# Shaping a minibinder against a fungal serine protease inhibitor

A protein surface made mostly of loops poses a mixed chemical problem. Its nonpolar side chains invite burial, but the backbone groups between them need new hydrogen-bond partners if a binder displaces their water. A serine protease inhibitor from Moniliophthora roreri presents such a surface to the 94-residue minibinder examined here.

Target sequence: MSLKPGLYYIQNRRRYIGSSGEEPPNAQRVIVLPDGVRAPRWLVEKLDDDRYIIKVEEPDGSHASAATVDDKIFVRVEKSEAWHIIPDERGGKDSYVIASADERYKGWVAPEEPEDQILYRLLIVGPSFPPFYPPNETFQFLPVPRE

Starting binder sequence: QPLPSIDEERFRRLAERIAARLSPDARLRLQPAYAVVDLGDAAINLQAGDPGTVRAIVWPDDRPPVVLEDENGSYFFPLDDADRIVRLVRRALQ

This is the structural model for those sequences.
């Protein structure tokens, strides 16, 4: 069903997703984290029935919202964009596709290599019932346990 | 929404027309905003866009999928443009 607002870790193909940690902290790349790097928490907020804001918790405790720049995913402090978080039914209950609320055919696409940036690209939808999505377009939202 | 919107009905009619135009043996599976036209050796995925549009992906069995584009490079077609989508599907399956 639809993703509940809350705190999550986000993965693609068992690799954690996070911010690059580079300068400046208010505009960082969203990347596939290398193994052994501490994964950040992501705060998922609901704007309405269909749209979400996706925020990363930075090491300093601040939050930055996922946004697009030049066909790539960044996190920014001052600006937020709305996303659809669409269940990937074939991938299980924790699996989702993240699509732009403005350009529904485009969304988050994970690169193959660690440390590379999440891209904002055309999403492919396969001709099955329910639809399948390529593994580089699916993201697992893993709830953060309380306390 | 519990009742089909006008766009959902237009989407259904578009999918039915495309299927009928492509093959008498086509099998059509439908949801309000998503359809598959199964031709046996290929399939066409139709997905509603916003607002009043559709995107089409042609999935041949033996080649990579083709995301249909109009002459301007747009992925979105009007919901009353089944004839152009059929032409582009046929071209993609050549």
């Amino acid at each position: 069903m639809s993703l509940k607002p809350g705190l999550y870790y986000i993965q693609n193909r068992r690799r954690y997703i996070g911010s690059s940690g580079e300068e400046p902290p208010n505009a960082q790349r969203v990347i596939v984290l290398p193994d052994g790097v501490r994964a950040p928490r992501w705060l998922v907020e609901k704007l309405d029935d269909d749209r979400y804001i996706i925020k990363v918790e930075e090491p300093d405790g601040s939050h930055a919202s996922a946004a697009t720049v030049d066909d790539k995913i960044f996190v920014r402090v001052e600006k937020s964009e709305a996303w659809h978080i669409i269940p990937d039914e074939r991938g299980g209950k924790d699996s989702y596709v993240i699509a732009s609320a403005d350009e529904r055919y485009k969304g988050w696409v994970a690169p193959e290599e660690p440390e590379d940036q999440i891209l904002y690209r055309l999403l492919i939808v396969g001709p099955s019932f329910p639809p399948f999505y390529p593994p580089n377009e699916t993201f697992q939202f893993l709830p953060v346990p309380r306390e | 929404q519990p009742l089909p919107s006008i766009d959902e009905e237009r989407f259904r009619r578009l999918a039915e027309r495309i299927a009928a135009r492509l093959s008498p043996d086509a099998r059509l599976r439908l949801q309000p905003a998503y359809a598959v036209v199964d031709l046996g050796d290929a399939a066409i995925n139709l997905q509603a866009g916003d607002p009043g549009t559709v995107r089409a992906i042609v999935w041949p069995d033996d080649r990579p999928p083709v995301v249909l584009e109009d002459e301007n490079g747009s992925y979105f077609f009007p919901l009353d443009d089944a004839d152009r989508i059929v032409r582009l599907v046929r071209r993609a399956l050549q």

All structures and outcomes below are computed, and none has been confirmed by experiment.

The site centers on target residues L122 to P131, with target R104 and Y105 on a neighboring loop. In the starting binder, R29 and Q31 on strand 1 lie against target F129, Y34 on strand 2 hydrogen-bonds to the target backbone, and V36, A43 and N45 gather around target P127. Binder R55 and W59 contribute from strand 4, while binder loop residues Y75 and F76 meet target L122 and Y105, respectively.

Each variant is made from, and compared with, the best design so far, called the reference.

## The central strands and their flanks

Q47Y and W59M, applied together to the starting binder, yield a far looser predicted binder of the target. Binder Q47, on strand 3, only grazes target V125, whereas W59 spreads across target I124, G126, P127 and F132. A flexible methionine probably cannot replace that broad, flat ring. However, the variant cannot be placed reliably on the target, and the new tyrosine may share the blame. The starting design remains the reference.

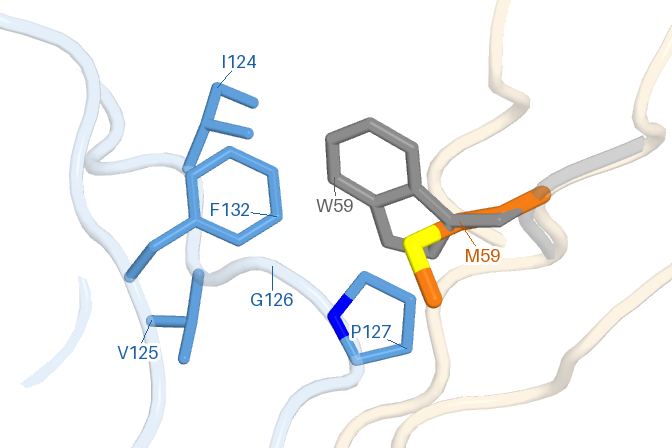
W59M is shown with the variant laid onto the earlier design's pose, the old side chain in gray, the new one in orange, and target I124, V125, G126, P127 and F132 in blue. Dashes in these pictures mark polar contacts in a single prediction; only those that persist from model to model count as bonds in the text.

For the variant combining Q31R, G49N and F76L, the computed result is a large gain in binding over the reference. Binder R31 keeps the contact with target F129 and adds a salt bridge to E89, in a target helix. Arginine suits such a spot because its long stem can rest on a ring while its charged tip reaches an acid. Binder N49, in a loop, only brushes target R104, as the glycine does, and L76 takes over the contact with target Y105. Elsewhere, binder N45 gains a hydrogen bond to the backbone of target G126, and V36 loses touch with target F129. The salt bridge is a plausible cause of the gain, though it is not tested alone. All three changes carry forward.

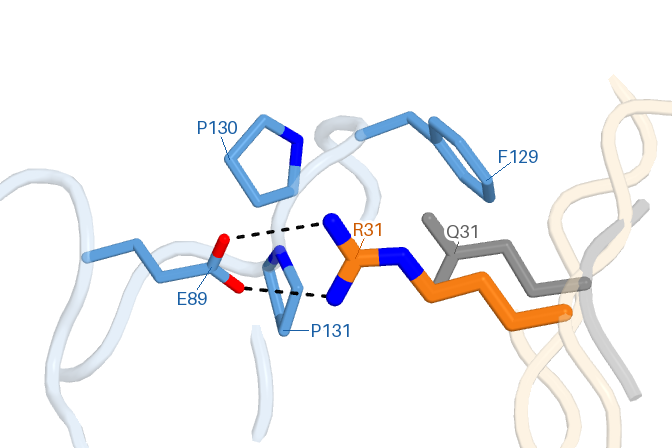
Q31R is shown with target E89, F129, P130 and P131.

According to the prediction, the variant with D50E, W59R and Y75S binds far worse than the reference. In the reference, binder loop residue D50 forms a salt bridge with target R104, and Y75 rests on target Y105 and L122. Binder W59 covers target I124 through P127 and hydrogen-bonds to the backbone of V125. No dependable complex emerges for the variant, which is discarded. Placing a charge against a largely nonpolar stretch may be costly, and both replacements of W59 accompany large losses, although neither is isolated.

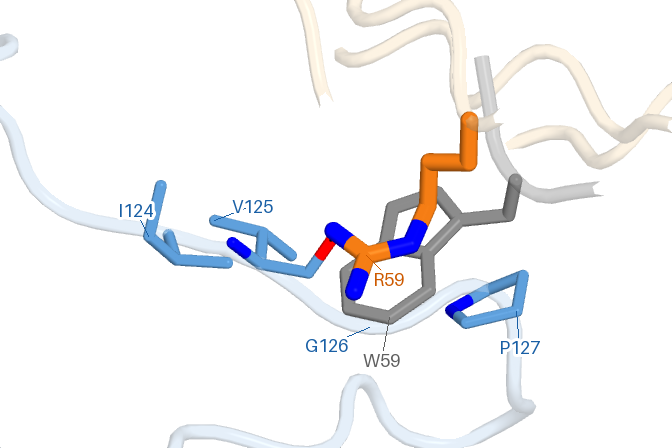
W59R is shown beside target I124, V125, G126 and P127.

What R31Y, N45T and L76V together do to predicted binding is reduce it sharply. Binder Y31 still lies on target F129 but cannot form the salt bridge to E89. On strand 3, T45 keeps the hydrogen bond to the backbone of target V125 and the contact with P127, while packing against G126 instead of bonding to it. Binder V76 still meets target Y105. New contacts from binder L3 to target D48 and from binder I57 to target I124 appear as Q47 releases target V125. The missing salt bridge is a reasonable suspect, but the three effects cannot be separated here. The reference stands.

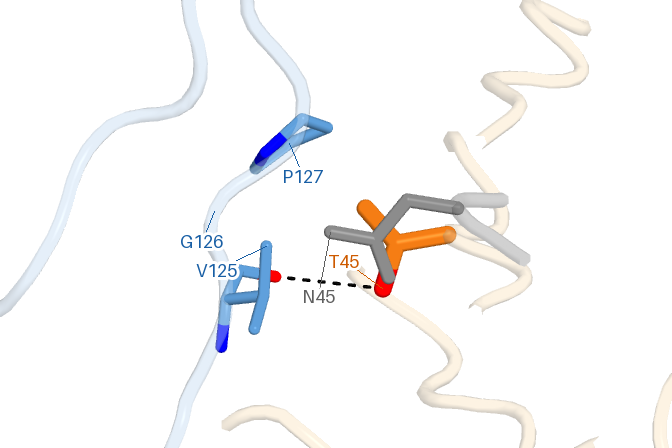
N45T is shown with target V125, G126 and P127.

## Around target Y105 and L123

R55Q, applied alone, yields a much looser binder in the prediction. Binder R55 lies against target Y105 and hydrogen-bonds to the backbone of target L123. Glutamine preserves the packing but loses the bond, which suggests that the shorter side chain cannot span the distance. Arginine is retained.

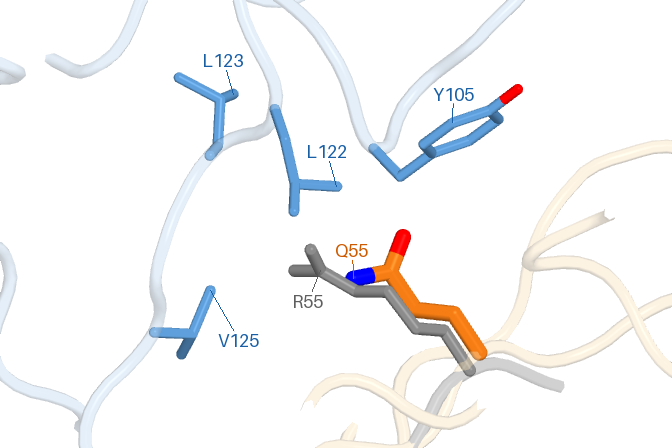
R55Q is shown among target Y105, L122, L123 and V125.

When Q47D and Y75P are examined together, the result is a predicted gain over the reference. Curiously, both positions give up contacts: binder D47 no longer rests steadily on target V125, and P75 keeps target Y105 but leaves L122. Binder Y34 also loses its packing on target V125, and N45 its bond to target G126. In exchange, binder D50 now packs against target R104 and hydrogen-bonds to the backbone of R104 and Y105. Proline restricts the shape of a loop, and the pair of changes may let this flank settle more favorably, though neither can be credited alone. Both enter the reference.

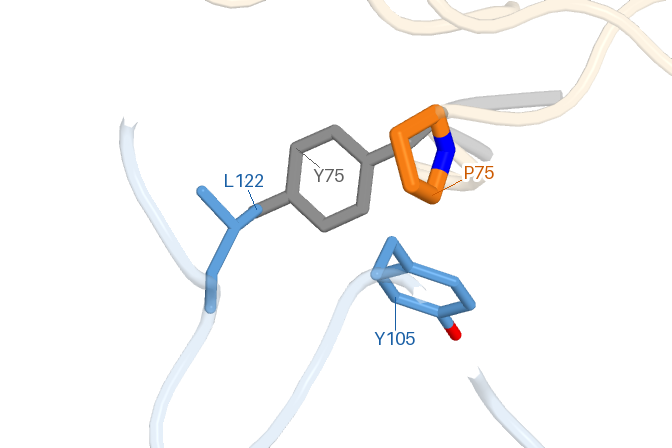
Y75P is shown next to target Y105 and L122.

## Polar contacts across the site

The Y34L variant is predicted to bind far worse than the reference. Binder Y34 packs against target F129 and P131 while hydrogen-bonding to the backbone of G126 and S128, so it serves both the nonpolar and the polar parts of the loop. Leucine has neither the ring nor the hydroxyl. The variant has no trustworthy modelled position from which to judge which loss matters more, and tyrosine stays.

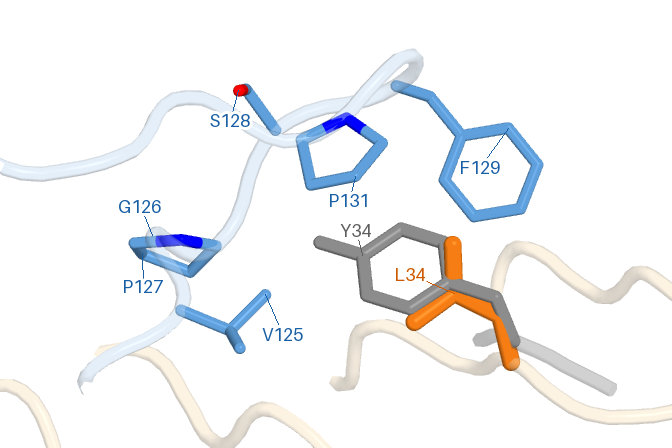
Y34L is shown with target V125 through F129 and P131.

The effect of R31G with D50E is to reduce computed binding greatly. Glycine at binder position 31 abandons the salt bridge to target E89 and most of the contact with F129. The longer E50 keeps the bond to the backbone of target R104 but loses the packing there and the bond to Y105. Binder V67 also leaves target L122. Binder Y34 and N45 recover their contacts with target V125 and G126, evidently without compensating. Either change could account for the loss, and neither is kept.

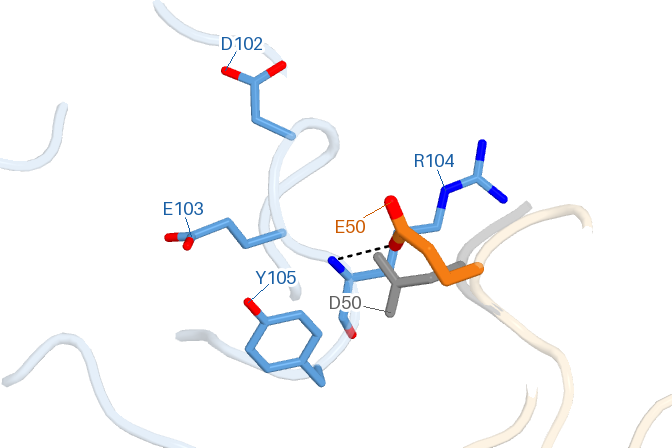
D50E is shown beside target D102, E103, R104 and Y105.

R55F, applied to the same reference, yields a far looser predicted binder and is set aside. The phenyl ring touches both target Y105 and L122 but cannot hydrogen-bond to L123. The disturbance also spreads: binder N45 loses its bond to target V125, and D50 its backbone bond and packing with target R104. Extra nonpolar contact appears to be a poor trade for what arginine supplies.

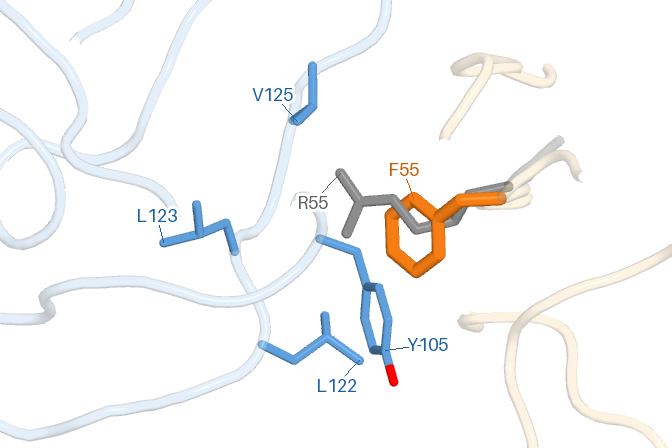
R55F is shown among target Y105, L122, L123 and V125.

## The strands facing target V125 to P127

Binding is next examined for N45T on its own, and the computed result is a gain over the reference. Like asparagine, binder T45 hydrogen-bonds to the backbone of target V125 and touches P127, but it also packs against G126. Binder Y34 regains target V125 as well. Threonine carries a hydroxyl and a methyl group close to the main chain, which seems to fit this partly polar, partly nonpolar stretch. The change is adopted. Its earlier appearance in a losing variant now points toward R31Y or L76V as the cause of that loss, although the reference has changed in between.

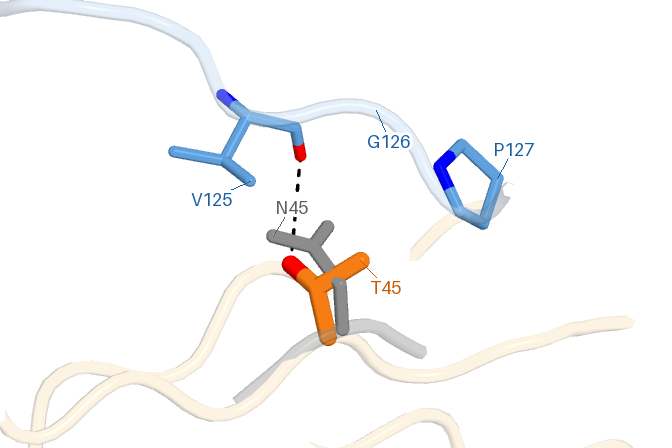
N45T is shown against target V125, G126 and P127.

By the prediction, the variant carrying V36L, D47Y and R55Y binds worse than the reference. Binder L36 extends from target P127 to S128, and Y47 hydrogen-bonds to target R104 while packing against it and V125. Binder Y55 keeps the contact with target Y105 and the bond to L123, and adds L122. Binder N49 gains bonds to the backbone of target R104 and Y105, and P75 reaches target L122. Against this, binder A43 leaves target P127, T45 leaves target G126, and D50 loses its bond to target R104. With so much gained, the contacts do not readily explain the outcome. The reference is unchanged.

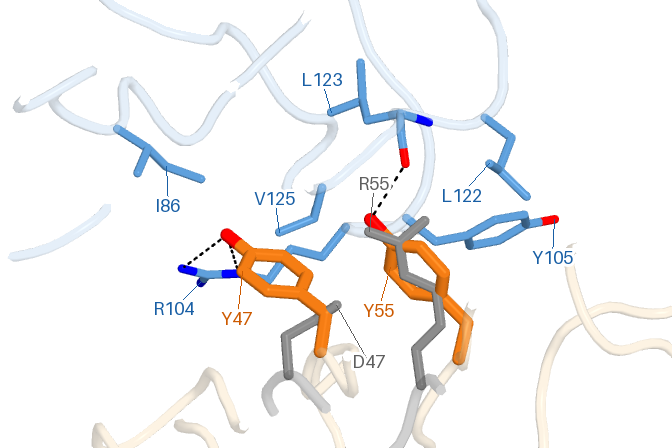
R55Y and D47Y are shown with target I86, R104, Y105, L122, L123 and V125.

## The flanks at target F129 and R104

What R31M, P51D and L76I do to expected binding is reduce it severely. Methionine cannot reproduce the salt bridge between binder R31 and target E89. Binder P51 has no lasting target contact but may shape the loop that holds D50, and isoleucine alters the branching where L76 meets target Y105. The variant's placement is too uncertain to read, and it is dropped. Still, every replacement of R31 accompanies a large loss, consistent with a role for its charge.

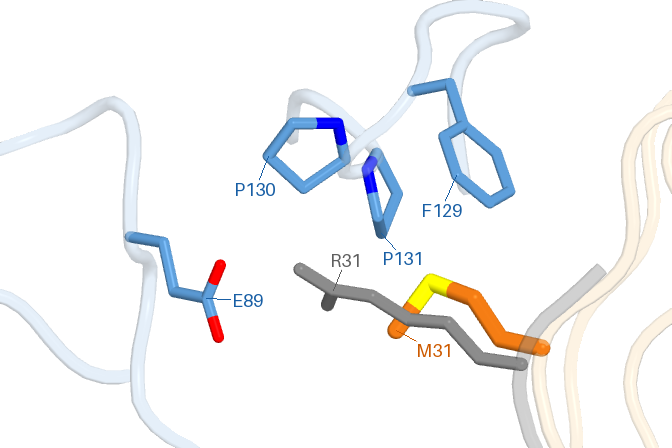
R31M is shown with target E89, F129, P130 and P131.

D50Y, I57S and L76I together yield a much looser binder in the computation. Binder Y50 still packs against target R104 but makes none of the aspartate's bonds to the backbone of R104 and Y105. Binder I57, on strand 4, only skims target I124 and V125, and serine skims just V125. Binder I76 keeps target Y105, and P75 gains target L122. The lost hydrogen bonds offer the most visible explanation, though serine may also weaken the strand. None of these changes carries forward.

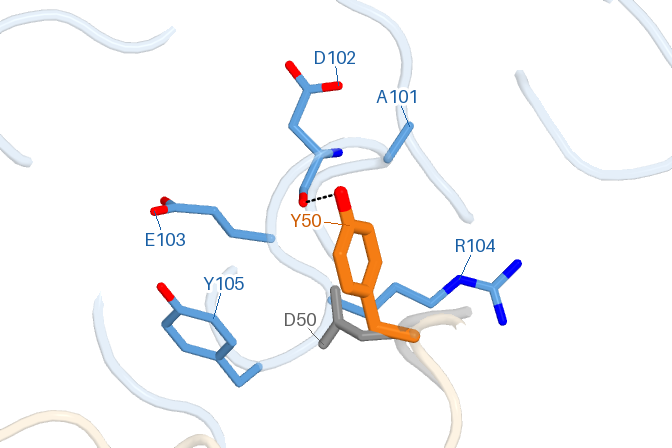
D50Y is shown beside target A101 through Y105.

For R29F paired with P51W, the predicted result is a large loss of binding relative to the reference. Binder R29 lies against target F129, so an aromatic replacement might seem compatible, while P51W puts a bulky ring at a loop position with no steady target contact. No reliable arrangement is found for this variant, leaving the cause unresolved. Both variants that remove P51 fare badly, which may reflect a role in loop shape. The reference holds.

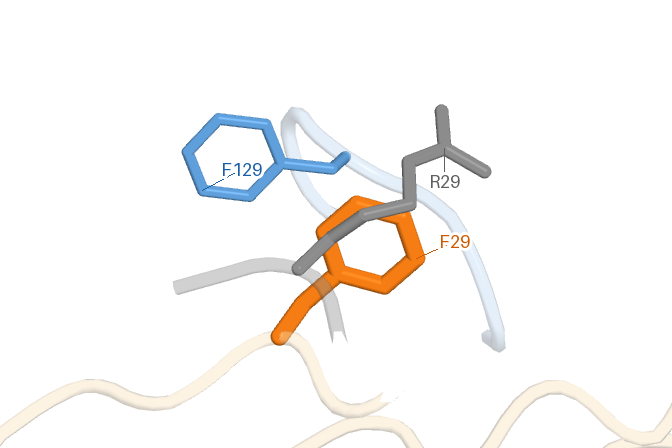
R29F is shown next to target F129.

According to the prediction, the variant with L30K, Y34F and L76M binds far worse than the reference, so it is not kept. Binder position 30, on strand 1, only grazes target F129 as either residue, and M76 maintains the contact with target Y105. Binder F34 preserves the packing against target V125, F129 and P131 but loses the bonds to the backbone of G126 and S128. Taken with Y34L, this suggests that the tyrosine hydroxyl matters, although the accompanying changes may contribute.

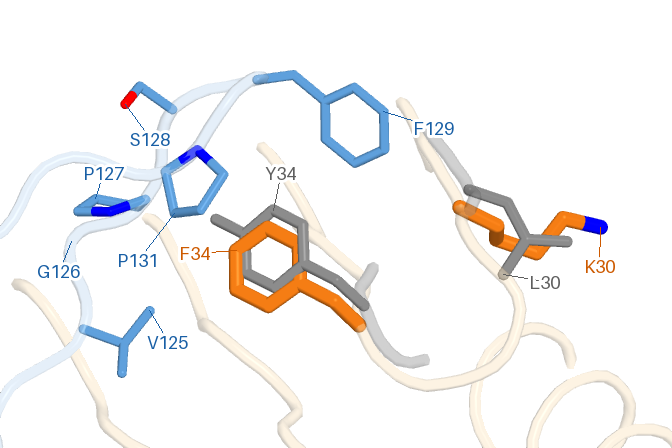
Y34F and L30K are shown with target V125 through F129 and P131.

## The interface as a whole

The best design carries Q31R, N45T, Q47D, G49N, Y75P and F76L. It is predicted to bind far better than the starting design, and its interface is modelled with confidence.

Final binder sequence: QPLPSIDEERFRRLAERIAARLSPDARLRLRPAYAVVDLGDAAITLDANDPGTVRAIVWPDDRPPVVLEDENGSPLFPLDDADRIVRLVRRALQ

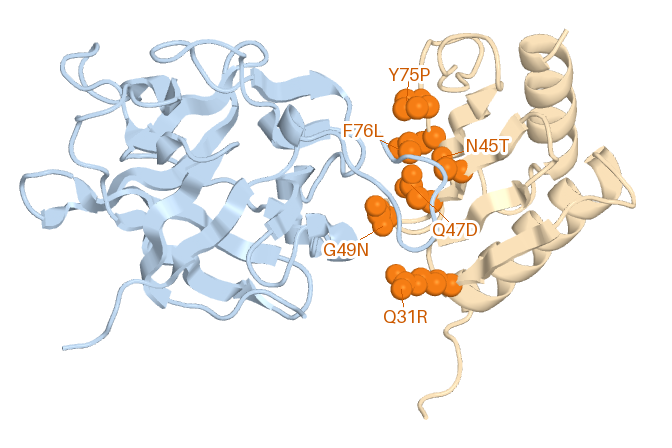
The whole final complex is shown with the target in pale blue, the binder in pale orange, and the side chains that differ from the start as orange spheres.

The predictions favor a binder whose side chains pack against this target's loops while also hydrogen-bonding to their backbone. The clearest evidence comes from single changes, which support tyrosine at binder position 34 for target G126 and S128, arginine at 55 for target Y105 and L123, and threonine at 45 for target V125 through P127.

Combined changes suggest, less directly, a broad tryptophan ring at binder position 59, an arginine at 31 that joins target F129 and E89, and a short aspartate at 50 against the backbone of target R104 and Y105. In the favored design, binder R29 also covers target F129, the small V36 and A43 accommodate target P127, V67 meets target L122, and P75 and L76 rest on target Y105.

The predictions disfavor trading backbone hydrogen bonds for nonpolar bulk and, more tentatively, removing the charge at binder position 31 or replacing binder W59 or P51. Added contact alone does not ensure better predicted binding: the favored side chains cover the target's nonpolar groups while giving its exposed backbone a polar partner.